The target is a FAS1-like dehydratase domain-containing protein from Chloroflexota.

Target sequence: MPDLEDLTPEMKAAIGQEVGAPVIYEVTTQGIRTFARAVGYTNPIYYDADAARAKGHRDLLAPPGFYGMPIYDPSAGGAIENNTSGAVWEQLYPRRLNGGTEVEPVEHVYAGDVLEARTRVTNLALRTSRMGQMLVREAETVYTRTSDGAIVGRMRNTGLRY

Starting minibinder sequence: MKIILLDKMYLPFKDDDGEPIYVAVQLYLIKGPKPRKVLFVAFYHNDEPKISATQISEDATDEEIFEKVKEMVKELLEE

The predicted pose of the binder on its target:
Amino acid sequence: MPDLEDLTPEMKAAIGQEVGAPVIYEVTTQGIRTFARAVGYTNPIYYDADAARAKGHRDLLAPPGFYGMPIYDPSAGGAIENNTSGAVWEQLYPRRLNGGTEVEPVEHVYAGDVLEARTRVTNLALRTSRMGQMLVREAETVYTRTSDGAIVGRMRNTGLRY
Amino acid sequence: MKIILLDKMYLPFKDDDGEPIYVAVQLYLIKGPKPRKVLFVAFYHNDEPKISATQISEDATDEEIFEKVKEMVKELLEE
């Protein structure tokens, strides 16, 4: 495949735009406890809502970085968890590498919270390496609690495609 | 101990009656002196949430991860 000299017009137009449908996450007591056990957390605030309240939390606390389980929407097909499905860069650069993930927690998350995750492409850039041309994609996912509109966290991801 | 979400996806499975189930899979990296990955698997079956999580090695391959997800789904369907 010949190298591109610059981003395509479609790629340029994608910068700043949301990709994929919003994904709804449920943060449940069962999910919190199951995740905390697998990670090895022992603090009672992740297992016992009364222990969490005794420490000043309003309910059972989700571990940092855990945002629950997604609610499957069959009308969206199989692309719900693939925020870039159908994007032009997937056709041109089909192979992926994870280039890094950064999480910025903003507010605590608790059992019973419902979160909406929206992902936006923040940058696309072409790089030349010894392996050939690569596309660097930067994206940000914002997690918002639906009950009060609060942003509870942001996740920034750098993906490499080639 | 720092926890990083590495990937998330839906995988299509079928239950014992042939009905489709869509399994949410989340892969986390647990950073620390003994880094490892955690698989979190969740889906609804007959309106009940089925949830399981397990540790796997940091060096697990994509094939090993997929095979582990299949085992976890099978075990959850047998509950």

All structures and outcomes here are computed predictions, and none has been tested experimentally.

## Trial 1: Tyr28→Val + Arg36→Leu

In the starting design, which is the first parent, Tyr28 rests against target Phe35 and Arg36 hydrogen-bonds to the backbone of target Val39. Predicted binding after the two substitutions is sharply reduced.

Val28 still reaches Phe35, while Leu36 touches Val39 but has no polar group to keep the bond. Either that loss or the smaller surface at position 28 could be responsible.

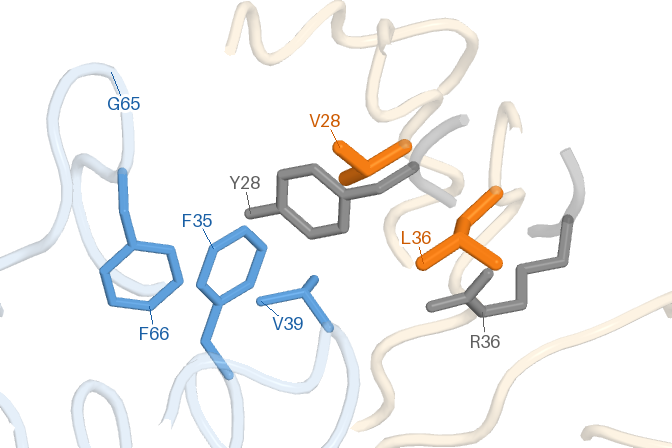
Tyr28→Val + Arg36→Leu near target Phe35 and Val39, with old side chains gray, new ones orange and target residues blue. Throughout, dashed lines are the polar contacts of just the one model drawn; a bond that most other predictions lack is treated as absent in the text.

## Trial 2: Ala53→Phe

Ala53, on the binder's fourth strand, only grazes target Thr34 and Ala38. With phenylalanine here, the predicted effect on binding is strongly unfavorable.

The ring packs against target Thr34, Phe35 and Ala38, but binder Phe40 loses target Phe35 and Phe66, and binder Ile51 loses Thr34. The added bulk probably wedges its neighbors off the target, so new contacts come at the expense of existing ones.

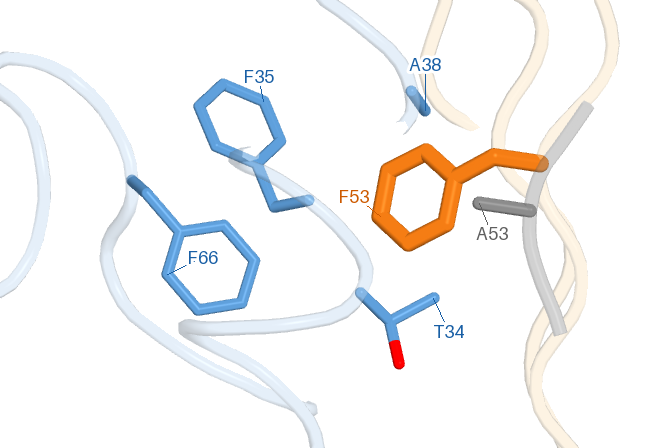
Ala53→Phe with target Thr34, Phe35, Ala38 and Phe66.

## Trial 3: Val38→Trp

Val38, on the binder's third strand, sits against the helical target residues Ala38 and Val39. In silico, tryptophan should lower affinity considerably.

Trp38 hydrogen-bonds to the backbone of target Ala38, but the whole binder shifts. Binder Asp7 gains a salt bridge to target Arg96, while binder Phe40, Tyr44 and Gln55 each lose an interaction. The indole seems too large to fit against this helix in the original pose.

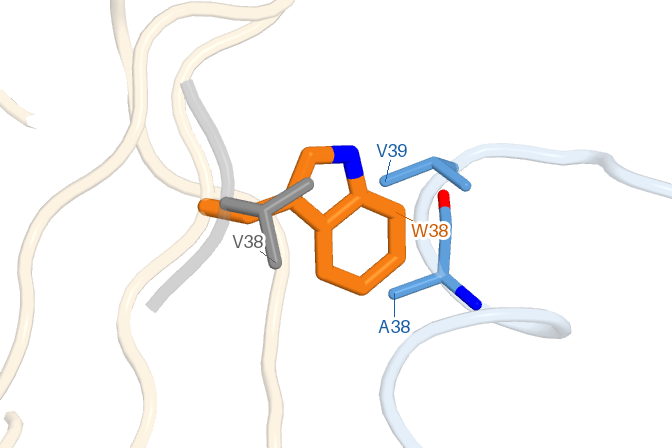
Val38→Trp with target Ala38 and Val39.

## Trial 4: Arg36→Lys

Binder Arg36 donates a hydrogen bond to the backbone of target Val39. With lysine in its place, the computed binding verdict improves.

Lys36 keeps both the bond and the positive charge. Its smaller tip may fit a little more easily, but the contacts do not explain the gain. This design becomes the parent.

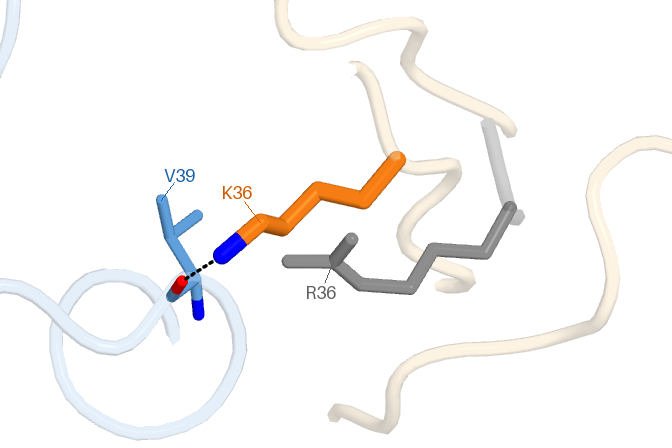
Arg36→Lys beside target Val39.

## Trial 5: Phe40→Tyr

Phe40, on the binder's third strand, lies against target Phe35 and Phe66. After the change to tyrosine, modelled binding is reduced.

Tyr40 touches the same rings, and its hydroxyl finds no hydrogen-bond partner on the target. Taking a polar group out of water without replacing its bonds costs energy, which may be the problem in this hydrophobic patch.

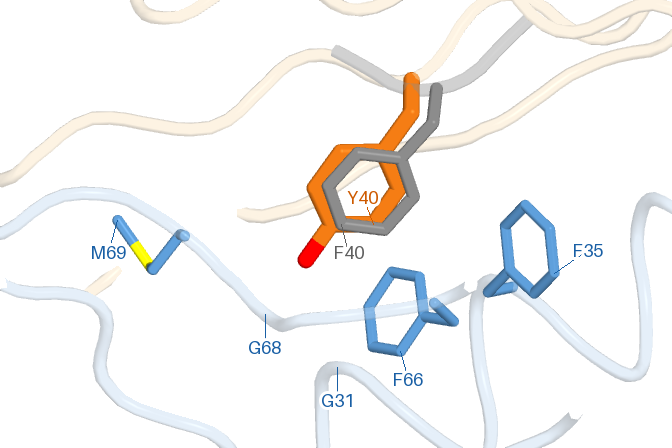
Phe40→Tyr with target Gly31, Phe35, Phe66 and Met69.

## Trial 6: Ala42→Glu + Tyr44→Gln

Further along that strand, Ala42 contacts target Met69 and Tyr44 hydrogen-bonds to target Glu26. For this pair, the binding prediction is unfavorable.

Glu42 stays against Met69, but Gln44 makes no lasting contact. Binder Tyr10 trades target Pro70 for Gly78, and binder Lys2 gains a salt bridge to target Glu102. A carboxylate beside a nonpolar methionine is a plausible cost, as is the lost hydrogen bond; this trial cannot separate them.

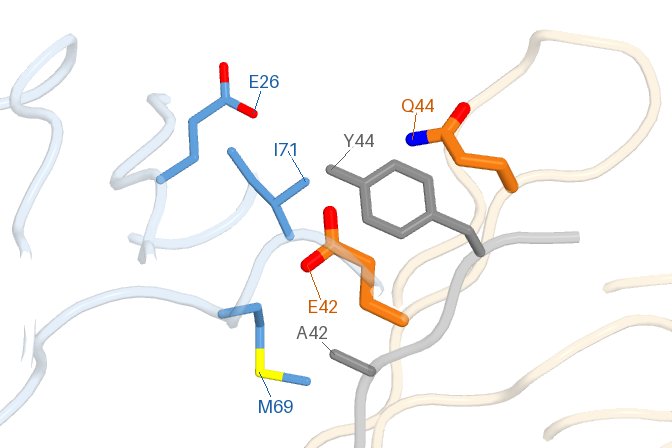
Ala42→Glu + Tyr44→Gln with target Glu26, Met69 and Ile71.

## Trial 7: Ile51→Val + Ala53→Leu

On the binder's fourth strand, Ile51 covers target Gln30, Gly31 and Thr34, and Ala53 also meets Thr34. Together, the substitutions are expected to lower affinity greatly.

The binder no longer settles into a reliable pose, so there are no new contacts to interpret. Crowding at position 53 would agree with the phenylalanine result, though shortening residue 51 may contribute.

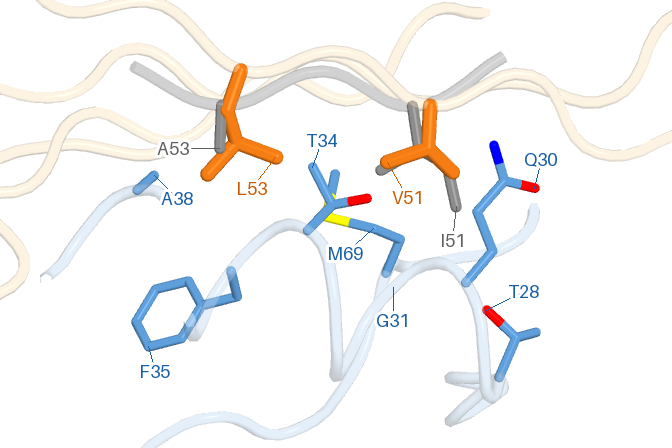
Ile51→Val + Ala53→Leu with target Gln30, Gly31, Thr34 and Ala38.

## Trial 8: Ile30→Val + Lys36→Arg

Both binder residues meet target Val39, Ile30 by packing and Lys36 by a hydrogen bond to its backbone. The computed verdict on binding holds about steady.

Both interactions survive, while binder Ile3 picks up Val39 and binder Leu5 reaches target Thr101. Since lysine was favored over arginine earlier, Val30 may offset the reversal, or that preference may depend on context. The parent keeps Ile30 and Lys36.

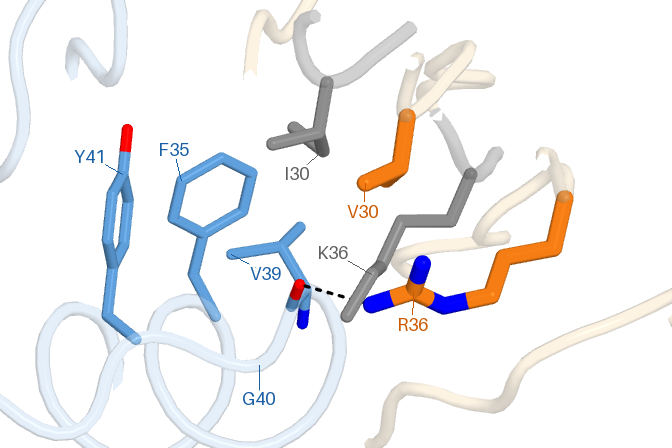
Ile30→Val + Lys36→Arg with target Phe35, Val39 and Tyr41.

## Trial 9: Phe43→Asn

Phe43, on the binder's third strand, has no consistent contact with the target. Predicted binding is reduced once it becomes asparagine.

Asn43 makes no steady contact either, but neighboring Tyr44 moves its hydrogen bond from target Glu26 to the backbone of target Pro70. Side chains alternate faces along a strand, so Phe43 may support the binder's own fold from behind. Asparagine, polar and a poor strand former, would do that less well.

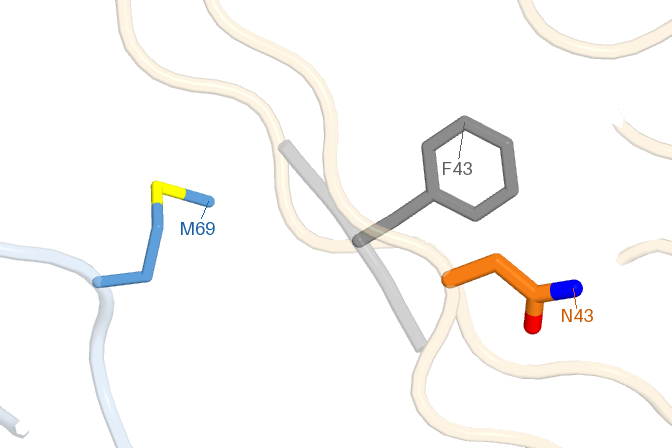
Phe43→Asn near target Met69.

## Trial 10: Lys8→Gln + Phe40→Met

Lys8, on the binder's first strand, hydrogen-bonds to target Tyr25 and Tyr143, while Phe40 contacts target Phe35 and Phe66. The modelled effect of the pair on binding is favorable.

Gln8 keeps the bond to Tyr25 and packs against it and target Pro70. Met40 retains both phenylalanines and also reaches target Gly31, Thr34 and Met69. Nearby, binder Ile3 gains target Gly65 and binder Tyr28 gains Phe66. Flexible, nonpolar methionine may follow this surface better than a rigid ring, although neither substitution can be credited alone. Both enter the parent.

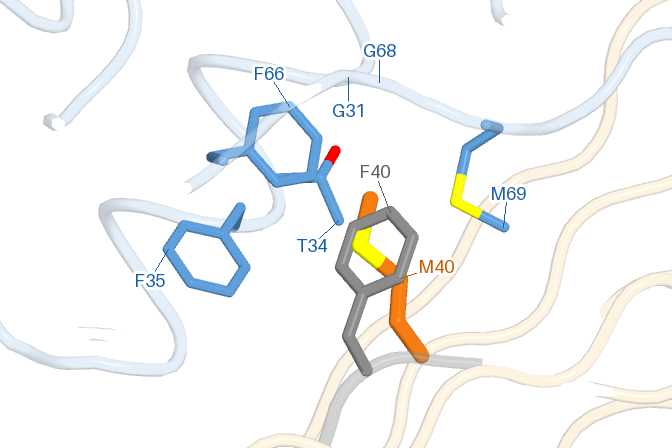
Phe40→Met with target Gly31, Thr34, Phe35, Phe66 and Met69.

## Trial 11: Tyr22→Trp + Lys36→Tyr

Tyr22, on the binder's second strand, leans on target Tyr72, and Lys36 bonds to the backbone of target Val39. In silico, these substitutions should leave affinity about where it is.

Trp22 loses steady contact with the target, and binder Ile3, Tyr28 and Val38 shed some packing. Tyr36 preserves the backbone bond, suggesting that this position can use an uncharged donor. The parent is retained.

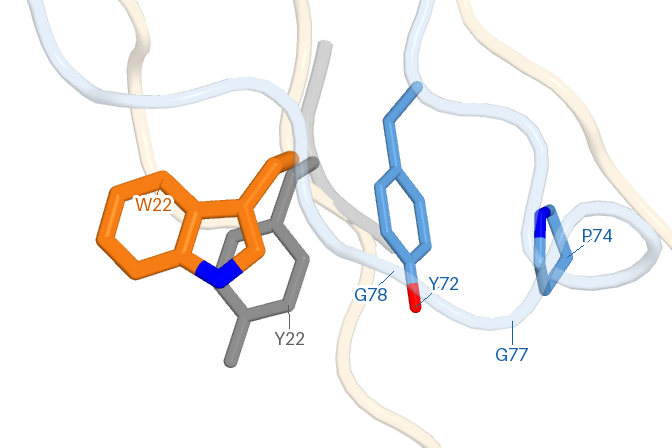
Tyr22→Trp with target Tyr72, Pro74, Gly77 and Gly78.

## Trial 12: Ile51→Met

In this parent, Ile51 rests on target Gln30. With methionine, the predicted binding verdict is essentially steady.

Met51 extends over target Gly31 and Thr34 as well, while binder Tyr44 loses its bond to target Glu26. The changes may cancel, or both may matter little. Either hydrophobic side chain appears to fit, and Ile51 stays.

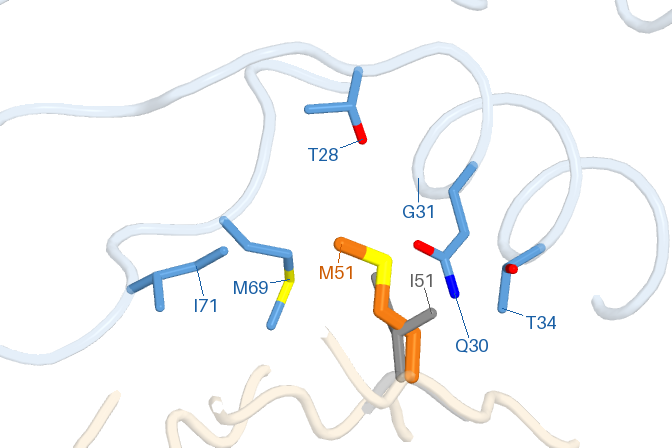
Ile51→Met with target Gln30, Gly31, Thr34 and Met69.

## Trial 13: Met1→Glu + Tyr22→His

The binder's N-terminal Met1 touches target Tyr41, and Tyr22 lies against target Tyr72. Computed binding improves after the two substitutions.

Glu1 only brushes Tyr41, while His22 keeps its contact with Tyr72. Binder Tyr10 gains a hydrogen bond to the Tyr72 backbone, binder Gln55 gains one to the backbone of target Val39, and binder Gln8 packs against target Ile80. A smaller ring at position 22 may let Tyr10 settle closer, but Glu1 could also contribute. Both are carried forward.

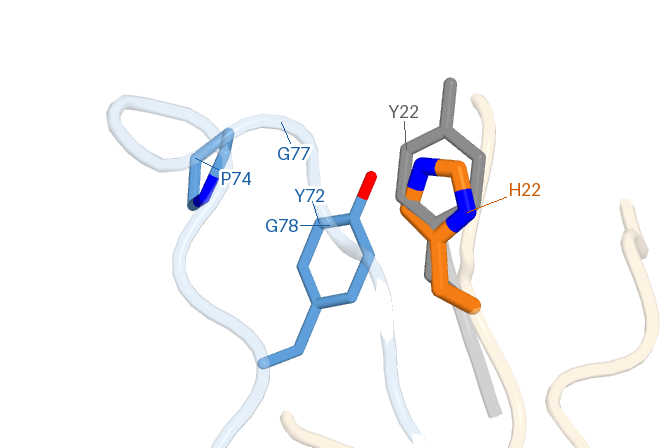
Tyr22→His with target Tyr72, Pro74, Gly77 and Gly78.

## Trial 14: Leu6→Ile

Leu6, on the binder's first strand, makes only glancing contact with target Asn98. The prediction for isoleucine is neutral for binding.

Ile6 is just as marginal. Exchanging isomers at the fringe of the interface probably changes too little to matter, and the parent keeps leucine.

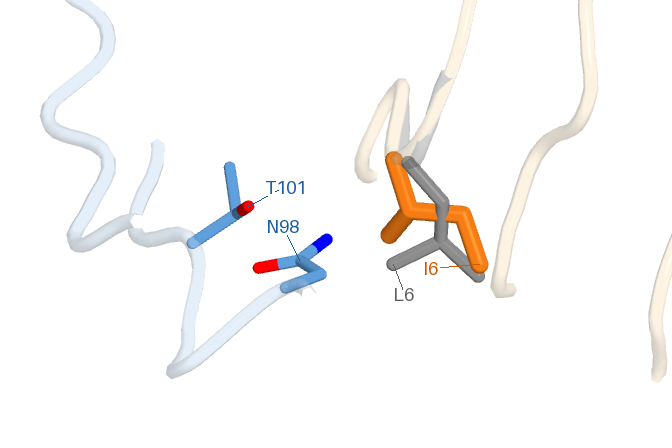
Leu6→Ile near target Asn98 and Thr101.

## Trial 15: Gln8→Glu + Thr54→Val

Binder Gln8 hydrogen-bonds to target Tyr25 and packs against it and Ile80, while binder Thr54 scarcely reaches target Ala38. The pair is not expected to alter affinity appreciably.

Glu8 keeps those interactions and adds target Pro70, and Val54 remains peripheral. Lysine, glutamine and glutamate have all bonded to Tyr25, whose hydroxyl can donate or accept, so reach and polarity may matter more than charge. Neither substitution is kept.

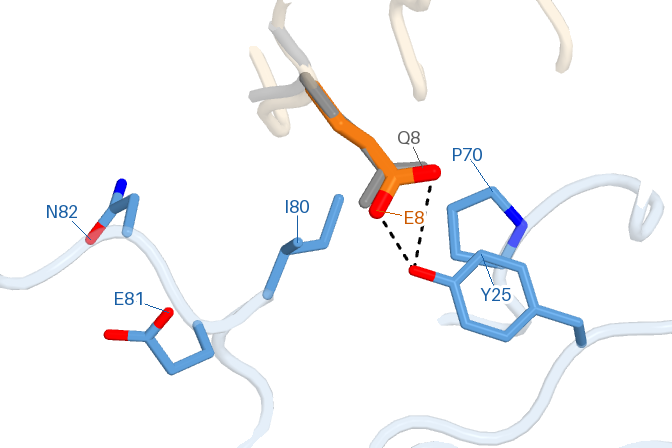
Gln8→Glu with target Tyr25, Pro70, Ile80 and Glu81.

## Trial 16: Tyr44→Lys

Binder Tyr44 hydrogen-bonds to target Glu26. With lysine here, the modelled binding verdict is about the same.

Lys44 forms no stable contact, despite carrying the opposite charge to Glu26. The original bond therefore seems dispensable, which makes Glu42 the likelier liability in trial 6. The parent keeps Tyr44.

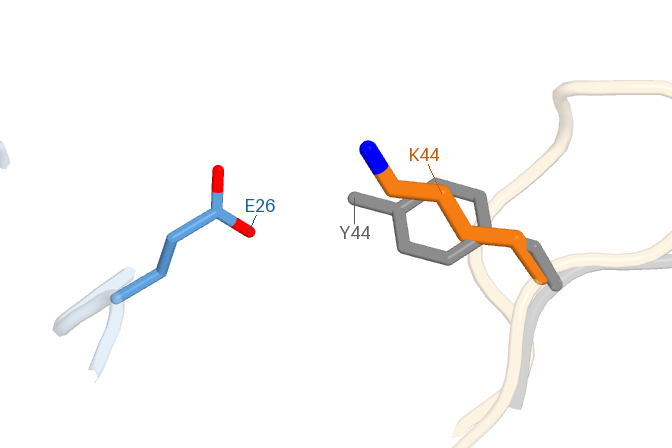
Tyr44→Lys near target Glu26.

## Trial 17: Ser52→Ala

Ser52, on the binder's fourth strand, lies at the edge of contact with target Thr34. Predicted binding after the change to alanine is effectively unchanged.

Ala52 is equally remote, and the serine hydroxyl apparently offers the target little. The substitution is not carried forward.

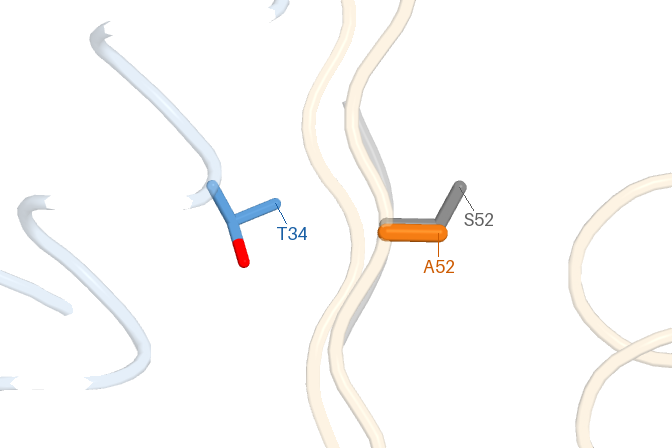
Ser52→Ala near target Thr34.

## The final design

The best design is the parent from trial 13, carrying Met1→Glu + Lys8→Gln + Tyr22→His + Arg36→Lys + Phe40→Met. It is predicted to bind far better than the starting design, with a confidently modelled interface.

Final sequence: EKIILLDQMYLPFKDDDGEPIHVAVQLYLIKGPKPKKVLMVAFYHNDEPKISATQISEDATDEEIFEKVKEMVKELLEE

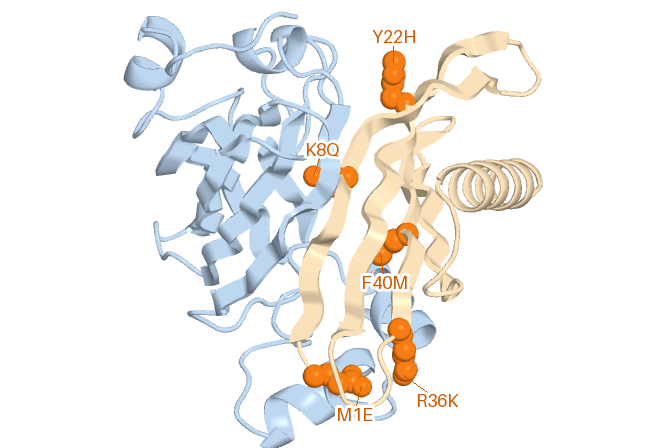
The final complex, with the target pale blue, the binder pale orange and side chains that differ from the start as orange spheres.

## What this target wants

The predictions favor a sheet that lays nonpolar surface over target Phe35, Ala38, Val39, Phe66 and Met69. Binder Ile3, Tyr28, Ile30, Val38, Met40 and Ala42 supply it. Methionine suits position 40, though it was tested only alongside Gln8. Against the helix carrying target Thr34, the favored fit is a compact valine at binder position 38, alanine at 53, and isoleucine or methionine at 51.

Polar groups anchor the edges. Binder position 36 appears to want a donor for the target Val39 backbone, with lysine the best supported, and position 8 a long polar side chain for target Tyr25. Binder Tyr10 and His22 meet target Tyr72. Binder Gln26 and Gln55 bond to the target backbone, and Asp7 pairs with target Arg96, although those three were never varied. Binder positions 6, 44, 52 and 54 tolerate the replacements in the neutral trials.

The predictions argue most strongly against bulky rings at binder positions 38 and 53, and against combining Val28 with Leu36 or Val51 with Leu53. They also disfavor a hydroxyl at 40, probably an acid at 42, and asparagine in place of Phe43, which matters despite having no steady contact with the target.